# Substitutions in a helical minibinder against an acyl-CoA thioesterase

The surface this binder covers is a patch of β-strands and adjoining loops on an acyl-CoA thioesterase from Alphaproteobacteria. It mixes valine, isoleucine, alanine and threonine with several arginines, so it offers both nonpolar surface and positive charge.

Target sequence: MSTTKQQAFLVPDPFILPIAVRAADIDDFGHVNNVVYLGWVARAAWAHSKALGFDFEAYRALDCGFVVTRHEIDYRAACPPDTTALIATWITHNDGRVRLRRRFQICLESTRETLAYAMTEFATIKISTGRACRMPASFKTGYPANPDLESAFTDLR

Starting binder, with 65 residues in three helices: SERIPTNEEVFEAWGLYVEYSEQIEAVGNKDPELRKELEELALKVFEAIVRYFKKNGFYEFLVRQ

Folding the sequences together gives this model.
């Protein structure tokens, strides 16, 4: 059976951040250190936020930003040196109030093999105080979520 | 002695903190007994949030006033 279904990604319409694997990312076993994957996840989340129009200046003007409450990472394959990883992300939940969830899929660019899946939970804070706050209306509409995608990720083993 | 909340429980506490904070602002000084009750509820949920982040290394960030 061919694995060329043409969609490397579990669900359609990701934001994708390509990242070149660096020599410094490689551990003594000859593969990307698992901790590096989390750094890629965080970079992709930030890059997607900027693409949606939310850089730090926008957060400061709104006096609202996100803190991470939880990451989950399921490692599926080792990432070799001298490659490019594609970090795909989707927003799968936005309650319009205090909570945002992202799902991620990391693939090798060359083979489209999945290296990991990840999830990040975010909560809204008032930047000036560090206290929990209600997200502004611009976050409700500006971070559009597709909750229909969630089952594809939660059905994985 | 206080149990550390789960991730789902911390989001519930987050939502409650926001609701109590908004009610406190709306009440102002018009009903001091209600305001005090809301402040006590807000403190309880805030402490739950602090317990969660202290376990995860964010304690100092969340204790700022």
């Amino acid at each position: 059976m061919s694995t060329t279904k043409q969609q490397a990604f579990l669900v359609p319409d990701p934001f994708i951040l390509p990242i070149a694997v660096r020599a410094a990312d490689i551990d003594d076993f000859g593969h990307v250190n698992n901790v590096v994957y989390l750094g890629w996840v965080a970079r992709a989340a930030w890059a997607h936020s900027k693409a949606l129009g939310f850089d730090f200046e926008a957060y400061r003007a709104l006096d609202c930003g996100f803190v991470v409450t939880r990451h989950e990472i399921d490692y599926r394959a080792a990432c070799p040196p001298d490659t490019t990883a594609l970090i795909a992300t989707w927003i799968t939940h936005n309650d319009g109030r205090v909570r945002l969830r992202r799902r991620f899929q990391i693939c090798l660019e060359s083979t489209r093999e999945t290296l990991a899946y990840a999830m990040t939970e975010f909560a809204t804070i008032k930047i000036s105080t560090g206290r929990a706050c209600r997200m502004p209306a611009s976050f409700k509409t500006g971070y559009p979520a597709n909750p229909d995608l969630e089952s594809a990720f939660t059905d994985l083993r | 002695s206080e149990r550390i909340p789960t991730n789902e429980e911390v989001f519930e506490a987050w939502g409650l903190y926001v609701e109590y904070s908004e009610q406190i602002e709306a009440v102002g000084n018009k009903d001091p007994e209600l305001r005090k009750e809301l402040e006590e509820l807000a403190l309880k949920v805030f402490e739950a949030i602090v317990r969660y982040f202290k376990k995860n290394g964010f304690y100092e960030f969340l204790v700022r006033q």

All structures and binding effects here are computed predictions, not measurements. Each variant is built on and compared with the best design so far, which I call the parent. Residues I mention with numbers above 65 always belong to the target, and the rest to the binder.

## W to M at position 14

W14, on the binder's first helix, lies against target V67, V98, A123, T124, I125 and A132, and hydrogen bonds to the T124 backbone. Predicted affinity goes down with this substitution, so the parent stays. The variant has no reliable modelled pose, but methionine probably cannot cover the same area as the indole ring, and it lacks the ring's NH donor.

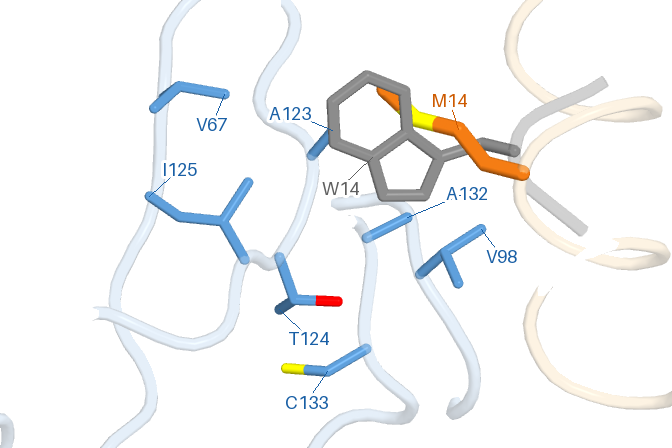
W to M at position 14, with the old side chain gray, the new one orange, and target residues including V67, V98 and T124 blue. Each close-up shows one of several predicted models, with close polar atoms joined by dashes; the text follows the consensus of the predictions, so the two can differ.

## N to Q at position 7, W to F at 14, G to E at 15, E to S at 22

Binder N7 hydrogen bonds to target T69 and touches R70, while W14 covers the nonpolar patch. The G15 backbone hydrogen bonds to target R97, and E22 forms a salt bridge with R134. Summed up briefly, the prediction is much worse. The new contacts are uncertain, though losing both the indole NH and an acidic partner for R134 could contribute.

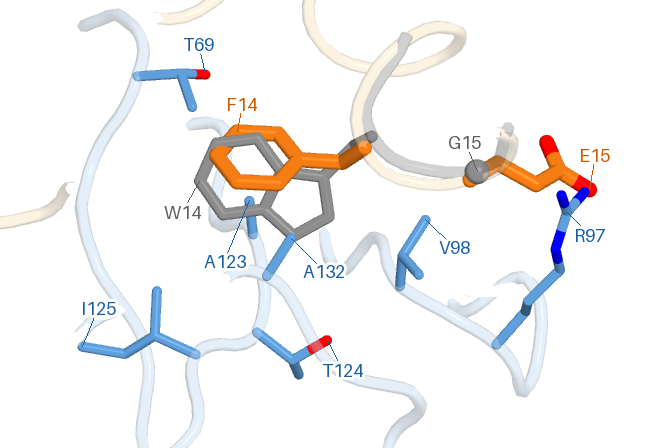
W to F at position 14 and G to E at 15, laid onto the parent's pose near target R97, V98 and T124.

## E to Q at position 8, F to Y at 11, Y to R at 17, Y to S at 52

Binder E8 pairs with target R99, close to the like-charged E121, and F11 rests on T69, R99, E121, F122 and A123. Binder Y17 hydrogen bonds to R131, and Y52 to the T69 backbone. Applied together, these substitutions are predicted to be highly detrimental to binding. No clear pose emerges. Removing an acid and adding an arginine plausibly suits this arginine-rich surface poorly.

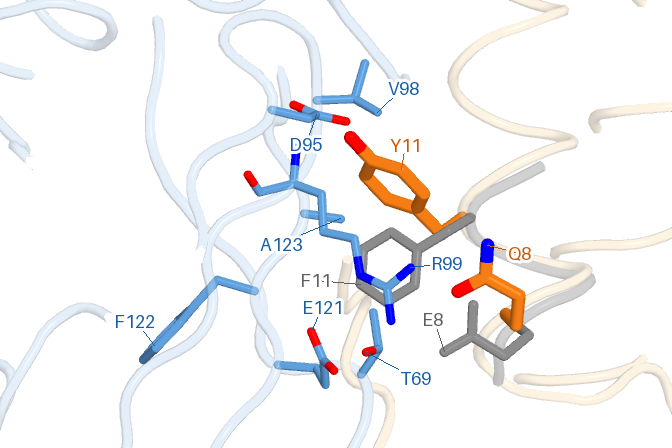
F to Y at position 11 and E to Q at 8, overlaid on the parent's pose beside target T69, R99 and E121.

## F to G at position 11, G to A at 15, Y to R at 17, E to F at 22

Binder F11 lies across the target's strands, while G15, Y17 and E22 engage R97, R131 and R134, respectively. This set probably leaves the binder holding on far less tightly, according to the prediction. I have no dependable structure to inspect, but glycine removes the F11 ring and tends to loosen a helix, and phenylalanine cannot keep the E22 salt bridge.

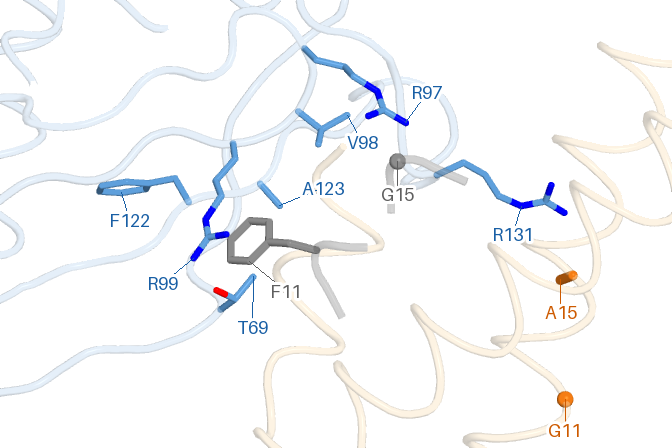
F to G at position 11 and G to A at 15, placed on the parent's pose near target R97, R99 and F122.

## N to Y at position 7, E to D at 22, F to L at 61

Binder N7 bonds to target T69, E22 pairs with R134, and F61, on the third helix, grazes V67. The affinity prediction points down. Where this variant sits is unclear. Tyrosine may be too bulky beside T69, or the shorter aspartate may reach R134 less easily.

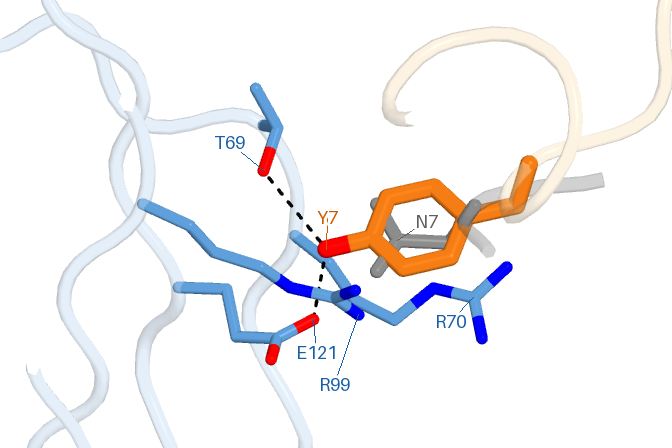
N to Y at position 7, with target T69, R70, R99 and E121.

## F to L at position 11, E to L at 22, F to D at 61

In the parent, F11 sits among target T69, R99 and F122, E22 meets R134, and F61 brushes V67. My short version of the computed result is far worse. The binder cannot be placed with confidence. Possible costs include the missing salt bridge and a new charge beside a nonpolar valine.

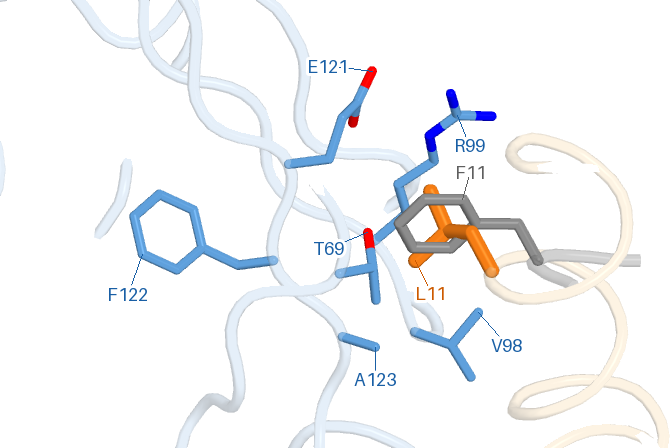
F to L at position 11, superimposed on the parent's pose against target T69, R99 and F122.

## N to S at position 7, E to K at 47, F to N at 61

Binder N7 contacts target T69 and R70, whereas E47 has no lasting target contact and F61 only skims V67. In this binder, the combination is predicted to be detrimental to binding. Its contacts are unresolved. Serine may fall short of T69, and the charge reversal could reduce attraction to a positive site.

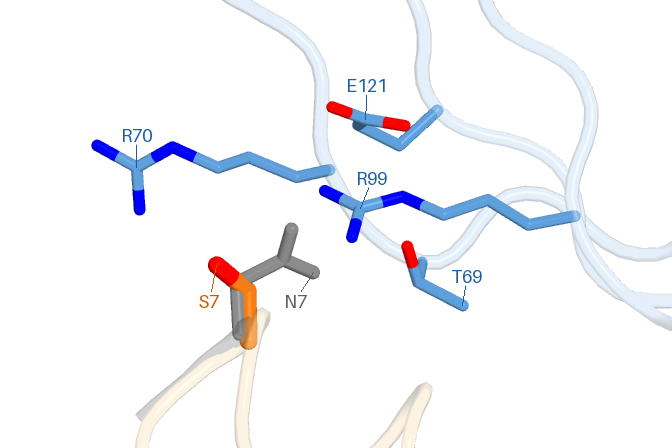
N to S at position 7, laid onto the parent's pose near target T69 and R70.

## E to Y at position 8, W to Y at 14, G to D at 15, F to H at 61

Binder E8 and G15 engage target R99 and R97, W14 bonds to the T124 backbone, and F61 lightly touches V67. The expected result is a much looser hold on the target. With no trustworthy pose, I can only suggest that the E8 salt bridge is missed and that tyrosine reproduces the shape of tryptophan poorly.

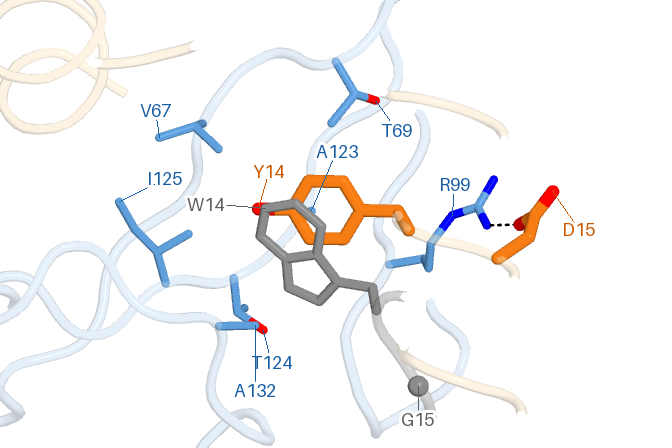
W to Y at position 14 and G to D at 15, with target V67, A123, T124 and I125.

## E to L at position 22, F to Y at 53, N to L at 56

Binder E22 pairs with target R134. On the second helix, F53 leans on target T69, while N56 makes no persistent contact. Predicted affinity is sharply down, and the modelled placement is unreliable. Leucine cannot form the salt bridge, but the second-helix substitutions could also disturb the binder's own packing.

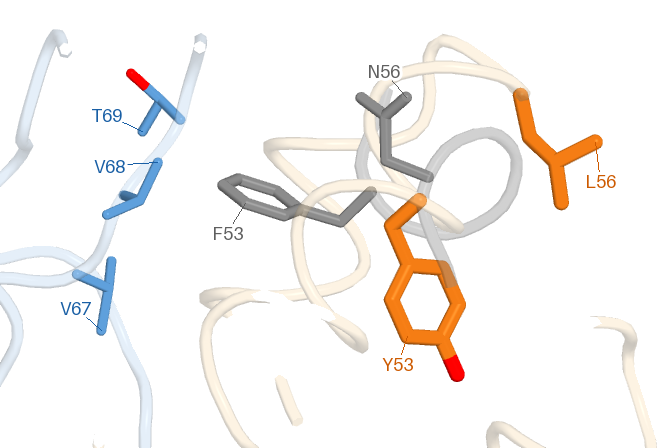
F to Y at position 53 and N to L at 56, with target V67, V68 and T69.

## N to E at position 7, W to Y at 14, G to W at 15, E to D at 22

These first-helix residues make polar contacts with target T69, T124, R97 and R134, respectively. If I had to sum up the prediction, it'd be much worse. No convincing arrangement is found. Tryptophan in place of glycine might push the helix away from the target, just as the neighbouring ring at position 14 shrinks.

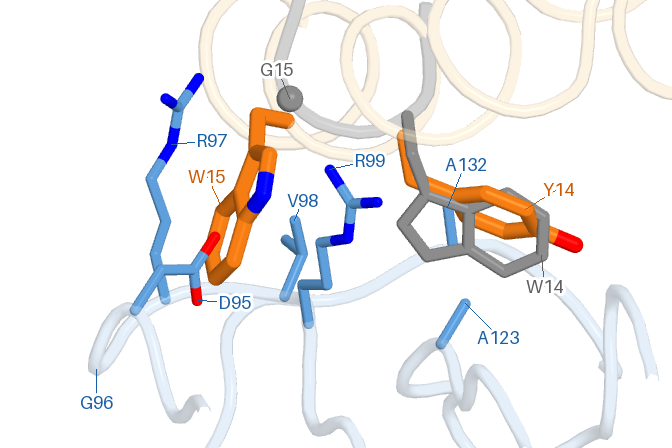
W to Y at position 14 and G to W at 15, overlaid on the parent's pose near target G96, R97 and V98.

## E to D at position 19, R to K at 64, Q to R at 65

Binder E19 forms a salt bridge with target R97. At the binder's tail, R64 has no stable partner and Q65 grazes target T129. Applied here, the substitutions are predicted to be roughly neutral, and the starting design remains the parent.

D19 keeps the R97 bridge and also pairs with R134. K64 stays free of the target, and R65 brushes I127 and G130. Conserving the charge at position 19 probably explains the tolerance, though the extra bridge brings no evident net gain.

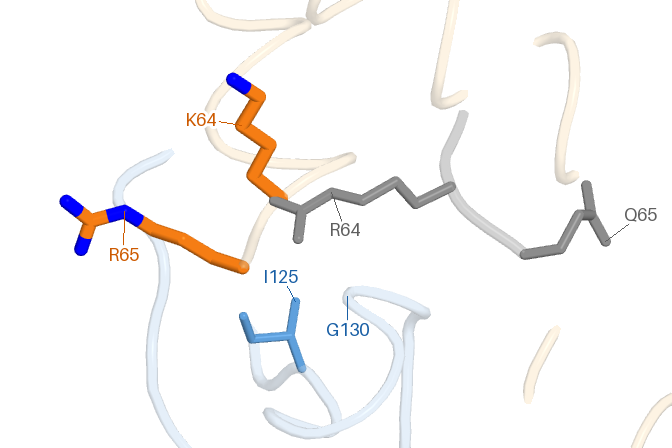
Q to R at position 65 and R to K at 64 near target I125 and G130, with the parent laid onto the new pose.

## F to Q at position 11, W to Y at 14, V to Y at 18

Binder F11 and W14 cover the strands around target A123, and V18 continues that nonpolar stripe onto C133 and R134. These substitutions are expected to leave binding far weaker. The geometry is uncertain, but making the stripe more polar while reshaping it probably spoils the fit.

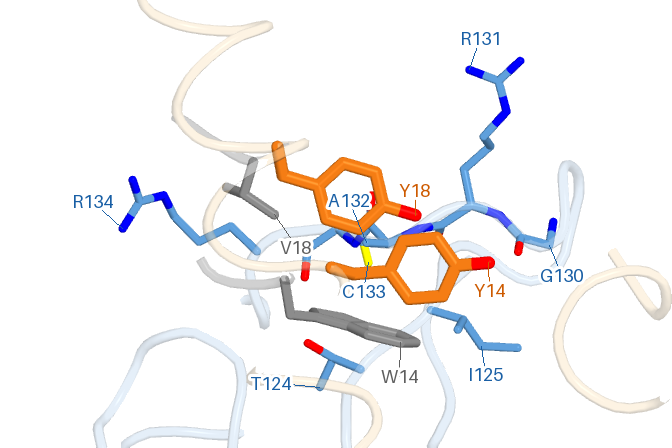
W to Y at position 14 and V to Y at 18, placed on the parent's pose beside target T124, C133 and R134.

## L to D at position 16, V to M at 18, F to H at 46, F to L at 61

Binder V18 rests against target C133 and R134, and F46 against R131. L16 and F61 make only glancing contact with R97 and V67. Computed affinity drops steeply, with no firm pose to explain why. Aspartate might destabilize the helix, or methionine might crowd the target loop.

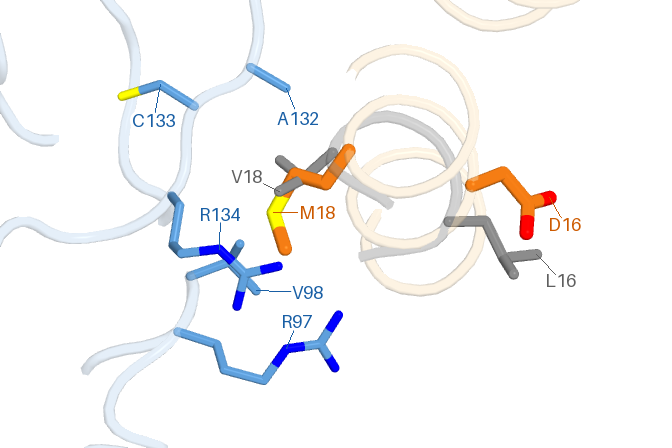
V to M at position 18 and L to D at 16, with target R97, C133 and R134.

## F to Y at position 11, W to F at 14, F to Y at 53

Binder F11 and F53 both touch target T69, and W14 spans the patch around T124. In two words, the prediction is far worse. Every residue stays aromatic, yet no reliable pose results. The added hydroxyls may be costly to bury, and phenylalanine cannot donate tryptophan's hydrogen bond.

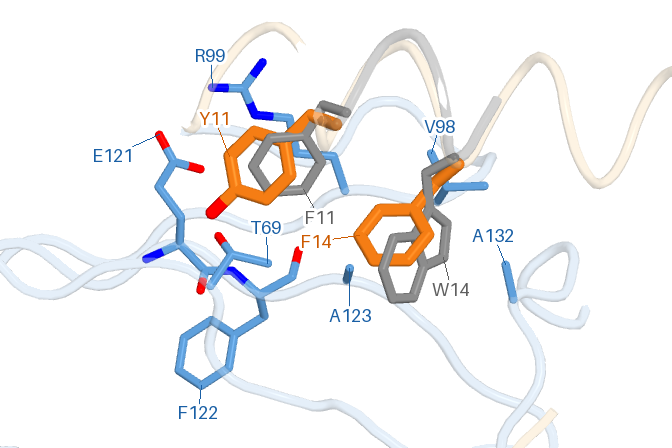
W to F at position 14 and F to Y at 11, superimposed on the parent's pose near target T69, V98 and A123.

## N to S at position 7

Binder N7 hydrogen bonds to target T69 and lies against R70. On its own in this parent, the substitution is predicted to be detrimental, so the starting design stays. The new contacts cannot be read reliably. My inference is that this parent depends on a contact that the shorter serine struggles to make.

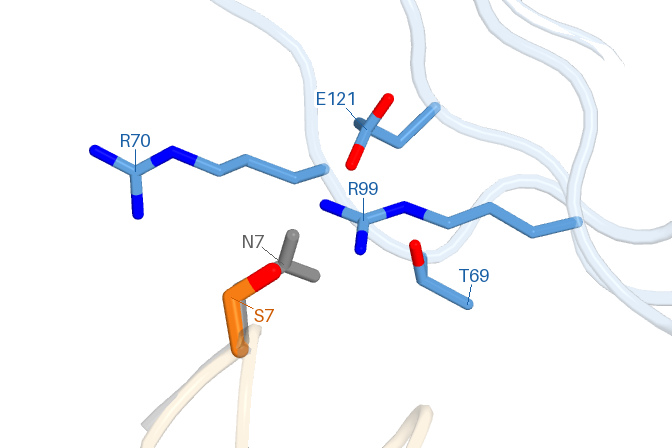
N to S at position 7, beside target T69 and R70.

## F to M at position 11

The ring of binder F11 contacts target T69, R99, E121, F122 and A123. Going by the prediction, methionine probably leaves the binder holding the target more tightly, and this variant becomes the parent.

M11 keeps all those neighbours except F122. Elsewhere, binder N7 gains a hydrogen bond to the T69 backbone and E8 no longer sits close to E121, although Y17 loses its bond to R131. A flexible, nonpolar side chain may let the helix settle with less charge repulsion.

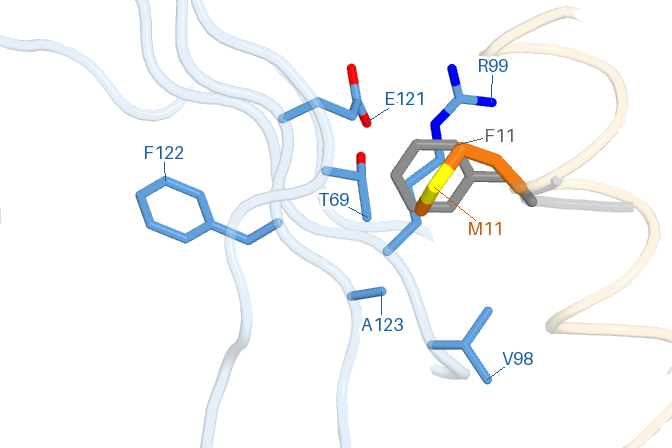
F to M at position 11, among target T69, R99, E121, F122 and A123.

## M to F at position 11, L to E at 43, F to W at 46, F to Q at 61

In the new parent, M11 touches target T69, R99, E121 and A123, and L43 has no regular target partner. F46 rests on R131, and F61 on I125. Put briefly, the prediction is much better, and all four substitutions are carried forward.

The pose shifts. Binder E43 forms a salt bridge with R131, W46 spreads over G130, R131 and A132, and Y17 lies against R131 and regains its hydrogen bond. F11 recovers F122, while Q61 just grazes V67 and V68. In exchange, E8 is near E121 again, and packing is lost between W14 and I125, V18 and V98, and E22 and R134.

I suspect the gain comes from surrounding R131, since arginine suits both a carboxylate partner and aromatic neighbours. No substitution is isolated here, so this does not show that phenylalanine beats methionine at position 11.

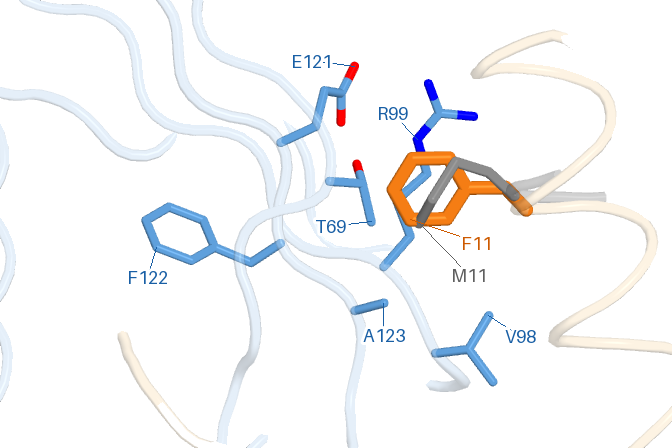
M to F at position 11, with target T69, R99, F122 and A123.

## E to W at position 8, F to I at 11, E to D at 19, Q to L at 61

Binder E8 and E19 pair with target R99 and R97, F11 reaches across from T69 to A123, and Q61 brushes V67 and V68. Applied to this parent, the set is predicted to be strongly detrimental, and it is not kept.

W8 and L61 make no sustained target contact, and I11 touches only R99. Binder N7 loses its hydrogen bond to T69 and Y52 its packing there, although W14 regains I125 and V18 regains V98. D19 still pairs with R97, so the likelier causes are the lost R99 bridge and the poorer coverage by β-branched isoleucine.

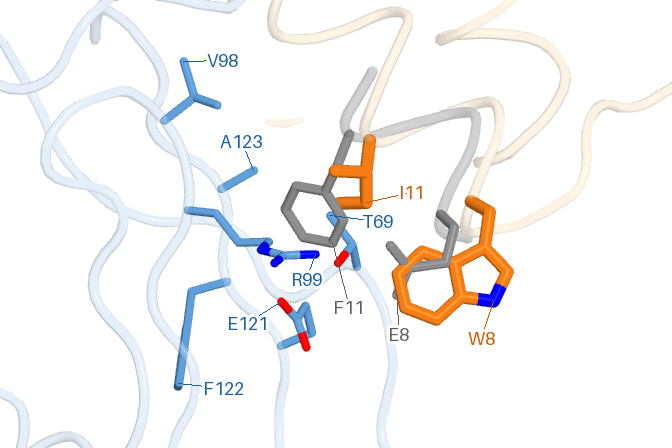
F to I at position 11 and E to W at 8, with target T69, R99 and E121.

## N to S at position 7, F to L at 53, R to Q at 64

Binder N7 bonds to target T69 and touches R70, F53 leans on T69, and R64 has no consistent contact. These substitutions are expected to leave binding tighter, and the variant becomes the parent.

S7 only skims R70, and neither L53 nor Q64 holds a target contact. The gains appear on the binder's third helix, where F58 now meets R70 and Q61 settles against V68. Perhaps the smaller side chains let that helix approach. Serine at position 7 is unfavorable alone in the starting design, so either its effect depends on context or the other substitutions outweigh its cost.

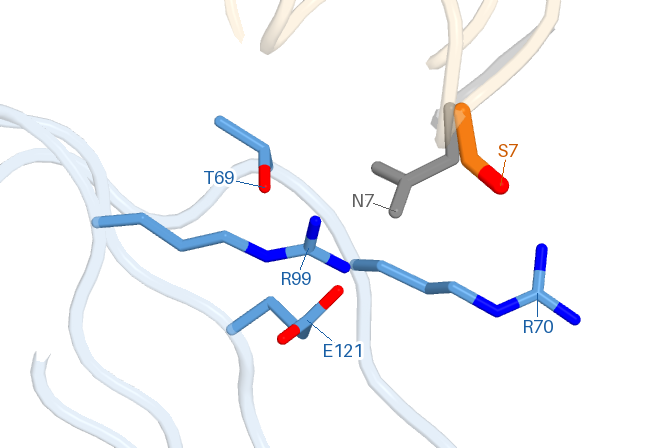
N to S at position 7, shown with target T69, R70, R99 and E121.

## The best design and what this target wants

That last variant is the best overall, with far better predicted binding than the start. It carries N to S at position 7, L to E at 43, F to W at 46, F to L at 53, F to Q at 61 and R to Q at 64.

Final sequence: SERIPTSEEVFEAWGLYVEYSEQIEAVGNKDPELRKELEELAEKVWEAIVRYLKKNGFYEQLVQQ

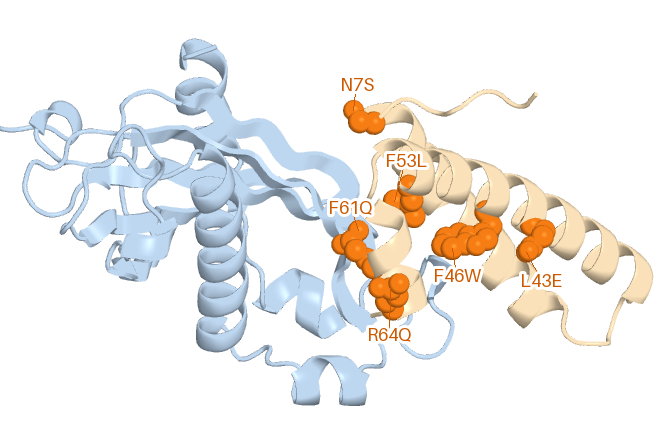
The whole final complex, with the target pale blue, the binder pale orange, and side chains that differ from the start as orange spheres.

The final interface is modelled with confidence. Along the binder's first helix, the predictions favor a nonpolar stripe: phenylalanine or methionine at position 11, tryptophan at 14 bonding to the target's T124 backbone, and a compact valine at 18. Around it they favor acids facing arginines, with binder E8, E19, E22 and E43 meeting target R99, R97, R134 and R131, respectively. Aspartate also appears acceptable at 19.

The aromatic Y17 and W46 complete the setting for target R131. Along the target strand from V67 to H71, binder Y52 and Q61 hydrogen bond to the backbone and F58 supplies packing, while nearby L62 covers I125.

The predictions argue against replacing W14, putting polar residues, glycine or branched aliphatic side chains at position 11, enlarging G15 or V18, and removing the acids that face arginines. Most of those warnings come from combined substitutions, so they are less certain than the preference for tryptophan over methionine at position 14.